# Side-chain replacements in a minibinder against an Acinetobacter DUF1311 protein

The target was a DUF1311 domain-containing protein from Acinetobacter. Its site spanned helices and loops, with hydrophobic side chains lying among charged ones.

Target sequence: MRKAIFLISALFSVGLHANPVNCEDITNKIDEKTKSIAFEKVFEIERAKSVDGMMFVKSRNIPQYQNEISLFMQQSRDMGCPAYTGDITGAPYFKHAQKCIDSKLRDREACDKRNWKNTP

Starting sequence of the 79-residue, three-helix binder: SDEEEDREFFEMRLEYAMLEFYNEAKGKSAAEVRRIAAKYRERLAEIYAEDYNPSYLPIYREALAQFERIFRVVLARSQ

Modelled complex:
């Protein structure tokens, strides 16, 4: 009986410790989508400058990214993480997005969102 | 993820190349539009080769189809 209780506890502990997501991971996902929003907003302006906007424009990913951010924020709250207080409009990343677009997406370093810094 | 971000960048590079084609070719003669189209068809292929990933083939084919639609519009409006 004592051996069976120990084995059951050990099995539950091993299975219950397989949690691939933490508060930092969720924060990084929110930042990733915020950068994607920034790029899409700046690129939308670029499209509008250069072409009949309706030919190329797909209003496609901003609402999806906003929804994903909302889901990540809910997951963060459910996990008991500190409240997310960062800007999610994309504005802190607009200068980086603009630099990438000004290079005609040919400056791979400038366009690598992993290098983009939050600029309040 | 890195894979999602790389795929999105590839898609945007293709789209930007099509914007460049439109802006360069609009208002030109039919002969010039055809020449510019050949240049940008090569550019789209270059982007696919630079970012080569076999899973991108459907994305690249859709971009070529979109490019040909844009080309037909520009050609129809040409002098």
């Amino acid at each position: 009986m004592r051996k069976a209780i120990f084995l059951i506890s050990a099995l539950f502990s091993v299975g219950l410790h397989a949690n691939p997501v933490n508060c930092e991971d969720i924060t990084n996902k929110i930042d990733e989508k915020t950068k994607s929003i920034a790029f899409e907003k700046v690129f939308e302006i670029e499209r509008a400058k250069s072409v009949d906007g309706m030919m190329f424009v797909k209003s496609r990913n901003i609402p999806q990214y906003q929804n994903e951010i909302s889901l990540f924020m809910q997951q963060s709250r459910d996990m008991g993480c500190p409240a997310y207080t960062g800007d999610i409009t994309g504005a802190p990343y607009f200068k980086h997005a603009q630099k990438c677009i000004d290079s005609k997406l040919r400056d791979r370093e400038a366009c690598d969102k992993r290098n983009w810094k939050n600029t309040p | 993820s890195d894979e999602e971000e790389d795929r999105e960048f590839f898609e945007m590079r293709l789209e930007y190349a099509m914007l460049e084609f439109y802006n360069e070719a609009k208002g030109k003669s039919a002969a010039e539009v055809r020449r510019i189209a050949a240049k940008y068809r090569e550019r789209l292929a270059e982007i696919y080769a630079e970012d080569y990933n076999p899973s991108y083939l459907p994305i690249y084919r859709e971009a070529l189809a979109q490019f040909e639609r844009i080309f037909r519009v520009v050609l129809a409006r040409s002098q």

Structures and binding outcomes alike came from computational prediction, and none was measured. Each round applied replacements to the best design so far. Residues below belong to the binder unless assigned to the target.

## The first helix and its flanking contacts

Round 1 combined Asp2Glu, Tyr16Val and Arg77Lys. Tyr16, in the first helix, had lain against target Phe43, Glu46, Lys104 and Leu105, while Asp2 and Arg77 formed salt bridges with target Arg114 and Asp52, respectively. Predicted affinity decreased. Glu2 kept its bridge, but Lys77 did not, and the smaller Val16 lost target Glu46; either loss may have contributed.

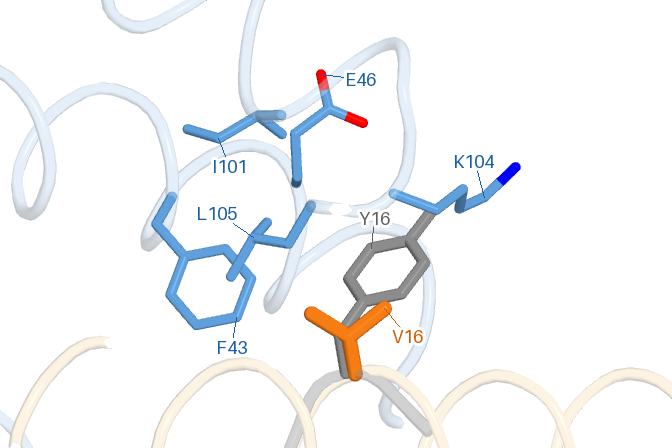
Tyr16Val is shown with the old side chain gray, the new one orange, and target residues including Phe43, Glu46 and Leu105 blue. Each close-up shows one of several predicted models, with close polar atoms joined by dashes; a bond that most other predictions lack is treated as absent in the text.

Round 2 introduced Arg13Ile, Tyr22Asn and Arg77Tyr. Arg13 had touched target Leu105, and Tyr22 target Phe56; both Tyr22 and Arg77 bonded to target Asp52. Computed binding went down sharply. Ile13 only grazed target Leu105, Asn22 hydrogen-bonded to target Ser50, and Tyr77 had no steady partner, suggesting costs in both packing and polar pairing.

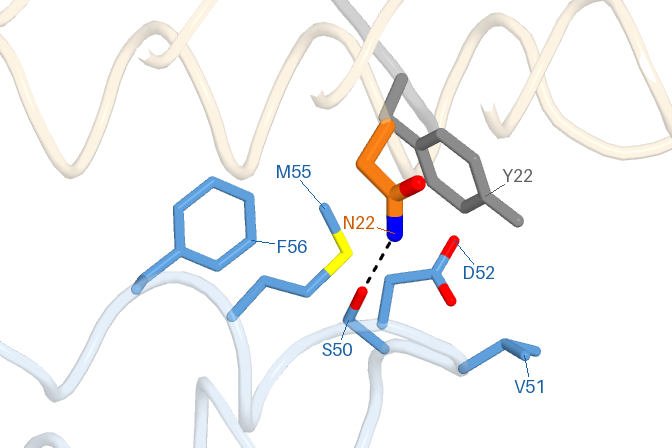
Tyr22Asn is shown beside target Ser50, Asp52 and Phe56.

Round 3 tested Met12Ile, Glu15Trp and Asp51Ala. Met12 had contacted target Phe39 and Phe43, Glu15 had paired with target Arg47 and Arg60, and the loop residue Asp51 with target Arg108. The set was predicted to be severely damaging. Ile12 added target Leu105 and Trp15 met target Val57, but this probably could not repay the lost salt bridges.

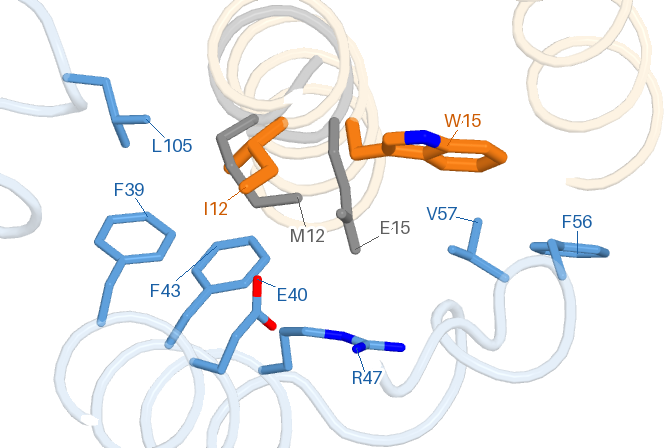
Met12Ile and Glu15Trp are shown with target Phe39, Phe43, Arg47 and Val57.

## Contacts around the target's loops

Round 4 paired Asn23Arg with Gln66His, in the first and third helices. The original residues had merely brushed target Ser50 and Met55, respectively. Predicted affinity increased, and both replacements were carried forward. Arg23 formed a salt bridge with target Glu46 and hydrogen-bonded to its backbone and to target Ser50, while His66 bonded to the backbone of target Met55. Arginine's reach and charge plausibly helped, although neither replacement was tested alone.

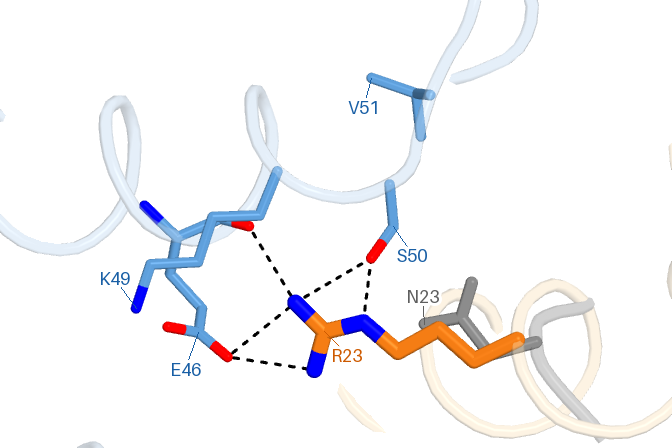
Asn23Arg is shown near target Glu46, Lys49 and Ser50.

Round 5 made Arg43Asp and Arg77His. Arg43, in the second helix, had sat near the like-charged target Arg106, and Arg77 had paired with target Asp52. The variant was inferior by the score. Neither new residue held a steady contact, so losing the salt bridge may have outweighed any relief from repulsion.

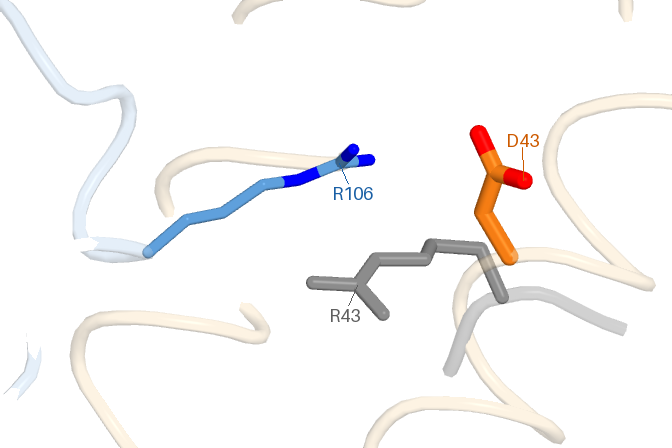
Arg43Asp is shown with target Arg106.

Round 6 joined Asp6Arg with Tyr16Leu. Asp6 had lightly touched target Arg114, and Tyr16 had rested on target Phe43, Lys104 and Leu105. Computed binding went down steeply. The binder could not be placed reliably, leaving no contacts to explain the result.

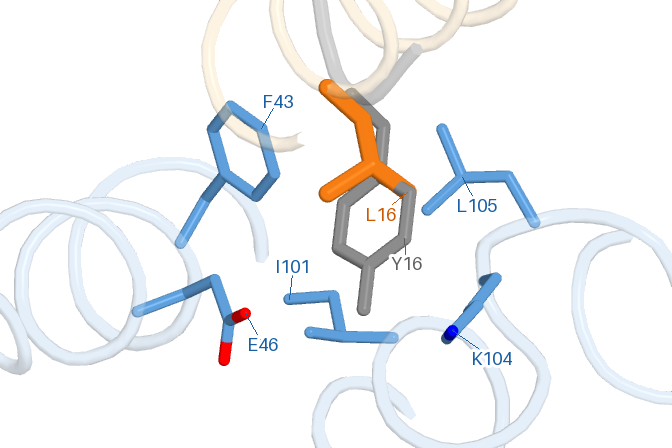
Tyr16Leu is shown with target Phe43, Lys104 and Leu105.

Round 7 comprised Tyr22Leu, Asp51Ser and His66Asp. Tyr22 had contacted target Ser50, Met55 and Phe56, Asp51 target Arg108, and His66 the backbone of target Met55. Predicted affinity decreased. Leu22 still found packing, against target Asp52 and Phe56, but the salt bridge at position 51 and hydrogen bond at position 66 disappeared, possibly accounting for the decline.

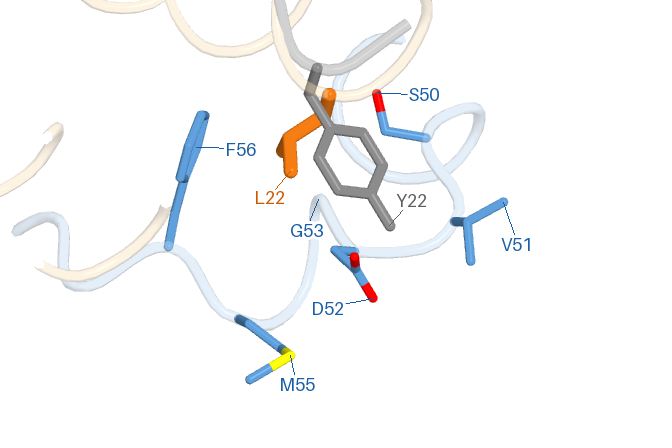
Tyr22Leu is shown beside target Asp52, Met55 and Phe56.

In round 8, Glu20Tyr replaced a residue that skimmed target Lys104 and Arg106, and Ile70Met one that leaned on target Phe56. The pair was far inferior by the score. Tyr20 hydrogen-bonded to target Glu46 and Met70 lay against target Met55. Target Phe56 lost contact with both positions 70 and 22, a plausible source of the penalty.

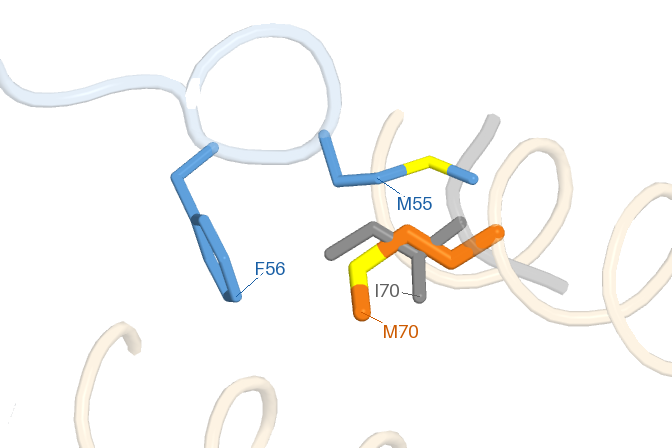
Ile70Met is shown with target Met55 and Phe56.

Round 9 brought together Asp2Lys, Tyr16Leu and Tyr22Phe. Asp2 had paired with target Arg114, while the tyrosines' partners included target Leu105 and Phe56, respectively. A large decrease in predicted affinity followed. Lys2 now faced a like charge, and both of those hydrophobic contacts were gone, so repulsion and poorer packing probably acted together.

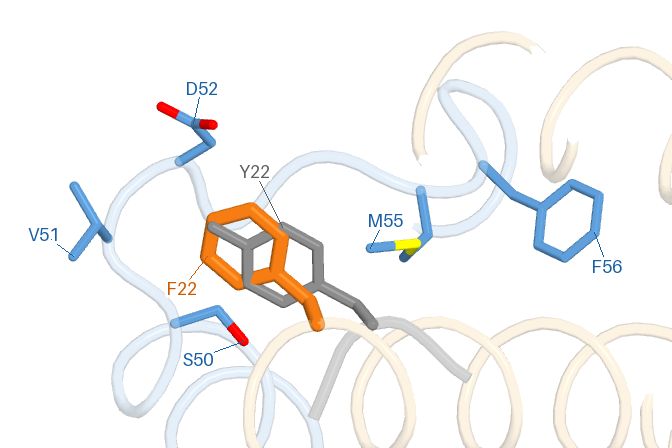
Tyr22Phe is shown near target Ser50, Asp52 and Phe56.

Round 10 tested Arg13Leu and Arg23Leu. Arg13 had touched target Leu105 near target Arg108, and Arg23 had bonded to target Glu46 and Ser50. This was predicted to be strongly damaging. Leu13 preserved its packing, whereas the nonpolar Leu23 lost arginine's bonds, making position 23 the likelier cause.

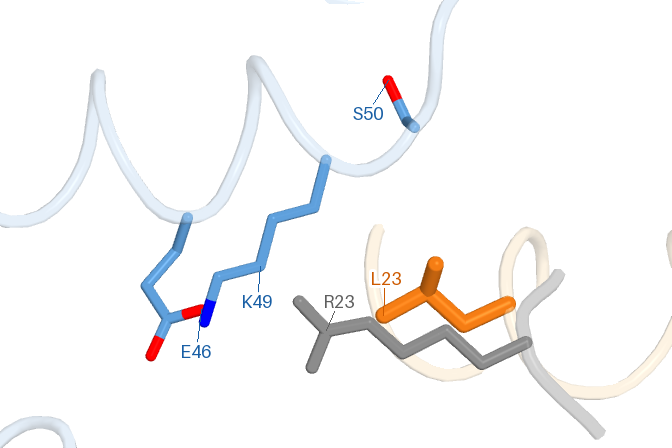
Arg23Leu is shown with target Glu46, Lys49 and Ser50.

Round 11 introduced Glu50Trp and His66Leu. Glu50 had scarcely reached target Arg108, and His66 had bonded to the backbone of target Met55. Computed binding went down. Trp50 found no lasting partner, and Leu66 met target Phe56 while Tyr22 lost it. As in round 7, the missing backbone hydrogen bond may have mattered.

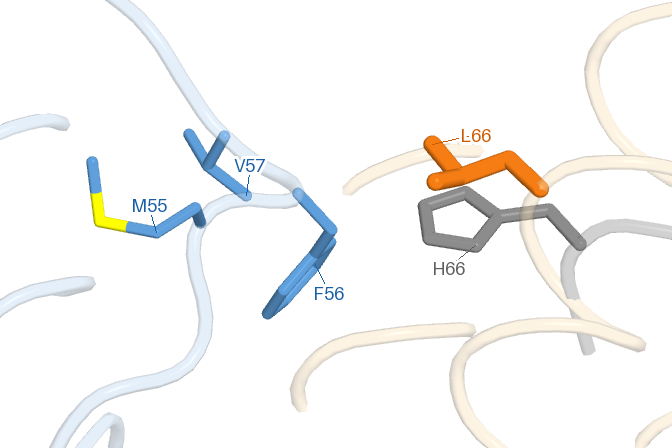
His66Leu is shown beside target Met55, Phe56 and Val57.

## The hydrophobic center and its periphery

Round 12 combined Tyr16Phe and Leu19Asp. Tyr16 had contacted target Phe43, Lys104 and Leu105, and Leu19 target Arg47 and Phe56. Predicted affinity decreased greatly. Phe16 retained the ring's packing, but Asp19 touched target Val57 in place of leucine's partners. Putting a carboxylate into a hydrophobic contact seemed the more probable cause.

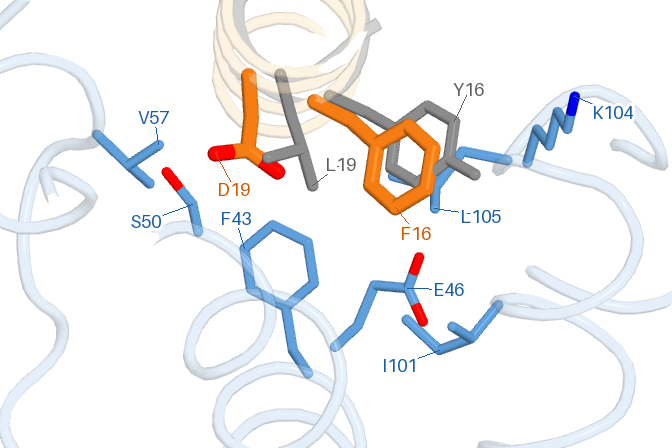
Tyr16Phe and Leu19Asp are shown with target Phe43, Val57, Lys104 and Leu105.

Round 13 made only Leu57Glu, at a third-helix position without steady target contact. It was predicted to be tolerated, with binding about unchanged, and was not retained. Glu57 likewise engaged nothing, consistent with a position outside the interface.

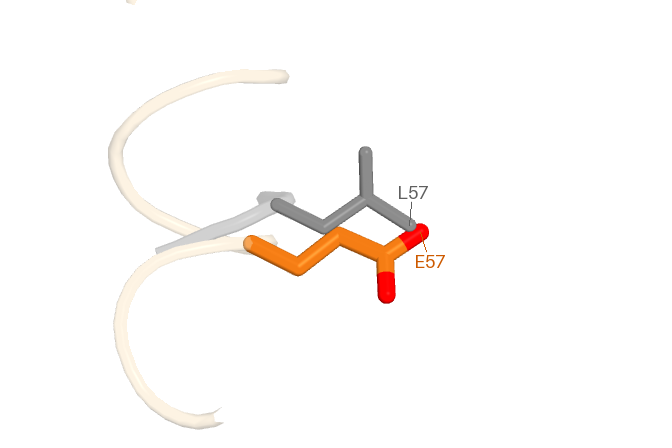
Leu57Glu is shown with no target residue close enough to draw.

Round 14 tested Phe9Tyr, whose original ring had rested against target Leu105, Arg108 and Cys111. Computed binding went up, and this became the best design so far. Tyr9 kept those contacts and hydrogen-bonded to the backbone of target Leu105. The hydroxyl apparently added a bond without sacrificing fit, although nearby Glu5 also gained contacts.

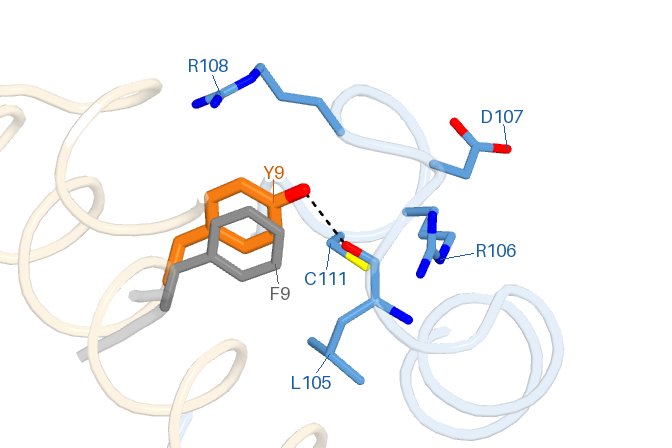
Phe9Tyr is shown with target Leu105, Arg108 and Cys111.

Round 15 paired Glu4Thr with Tyr16Arg. Glu4 had lain near the like-charged target Glu32, and Tyr16 against target Phe43, Lys104 and Leu105. By the score, the result was far inferior. No dependable binding arrangement emerged, so a mismatch between arginine and this hydrophobic, partly basic patch remained conjecture.

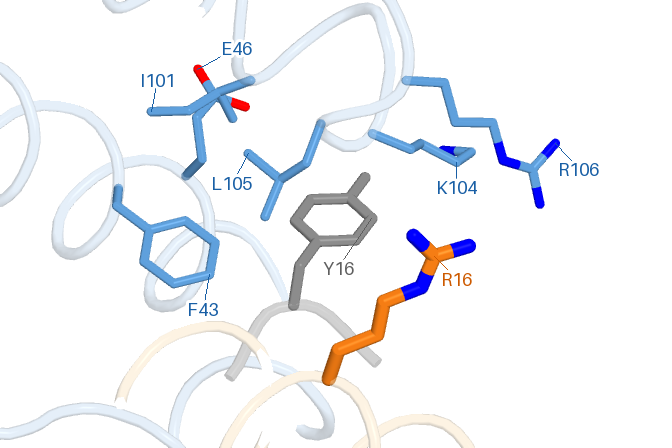
Tyr16Arg is shown near target Phe43, Lys104, Leu105 and Arg106.

Round 16 comprised Glu5Ile, Met12Tyr and Arg43Tyr. Glu5 had bonded to target Lys113 while touching target Arg114 and the like-charged Asp112. Met12 had contacted target Phe39 and Phe43, and Arg43 had faced target Arg106. The set was predicted to be advantageous and was kept. Ile5 settled against target Glu32 and Arg114. Tyr12 retained both phenylalanines, reached target Leu105 and hydrogen-bonded to target Glu40, while Tyr43 bonded to target Arg106. New hydrogen bonds and reduced repulsion may both have helped, but individual contributions were unresolved.

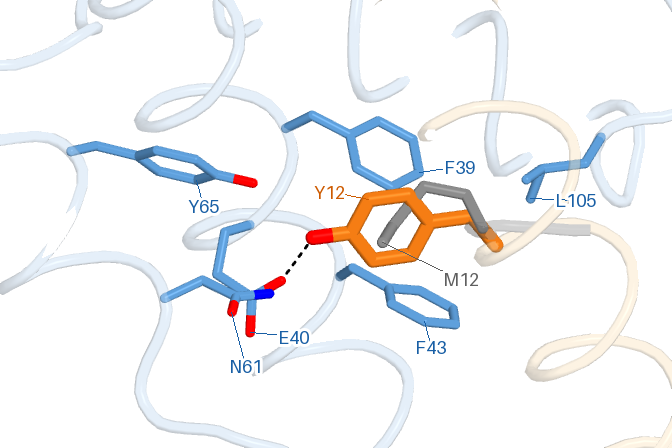
Met12Tyr is shown with target Phe39, Glu40, Phe43 and Leu105.

## The interface as a whole

The best design overall carried Glu5Ile, Phe9Tyr, Met12Tyr, Asn23Arg, Arg43Tyr and Gln66His. It was far superior to the start by the score, with a confidently predicted interface.

Final sequence: SDEEIDREYFEYRLEYAMLEFYREAKGKSAAEVRRIAAKYREYLAEIYAEDYNPSYLPIYREALAHFERIFRVVLARSQ

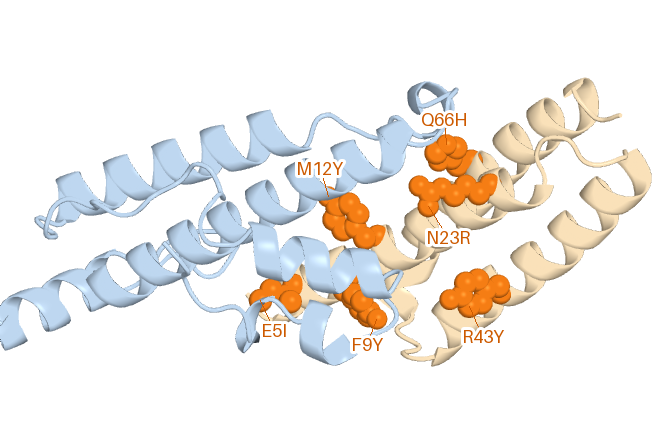
The final complex is shown with the target pale blue, the binder pale orange, and side chains that differ from the start as orange spheres.

The predictions favored aromatic residues at binder positions 9, 12 and 16, covering target Phe39, Phe43 and Leu105, with tyrosines supplying hydrogen bonds as well. Only at position 9 was that benefit isolated. Around target Met55 and Phe56, they favored packing by Leu19, Tyr22 and Ile70, with a hydrogen-bonding histidine at position 66.

At the rim, the favored design matched charges: Arg23 and Arg77 met target Glu46 and Asp52, while Asp2, Glu15 and Asp51 met target Arg114, Arg47 and Arg108. Neutral residues at positions 5 and 43 replaced charges that had faced their own kind. Although drawn from combined replacements, the predictions argued against nonaromatic residues at position 16, an acid at position 19, uncovering target Phe56, and giving up those rim salt bridges.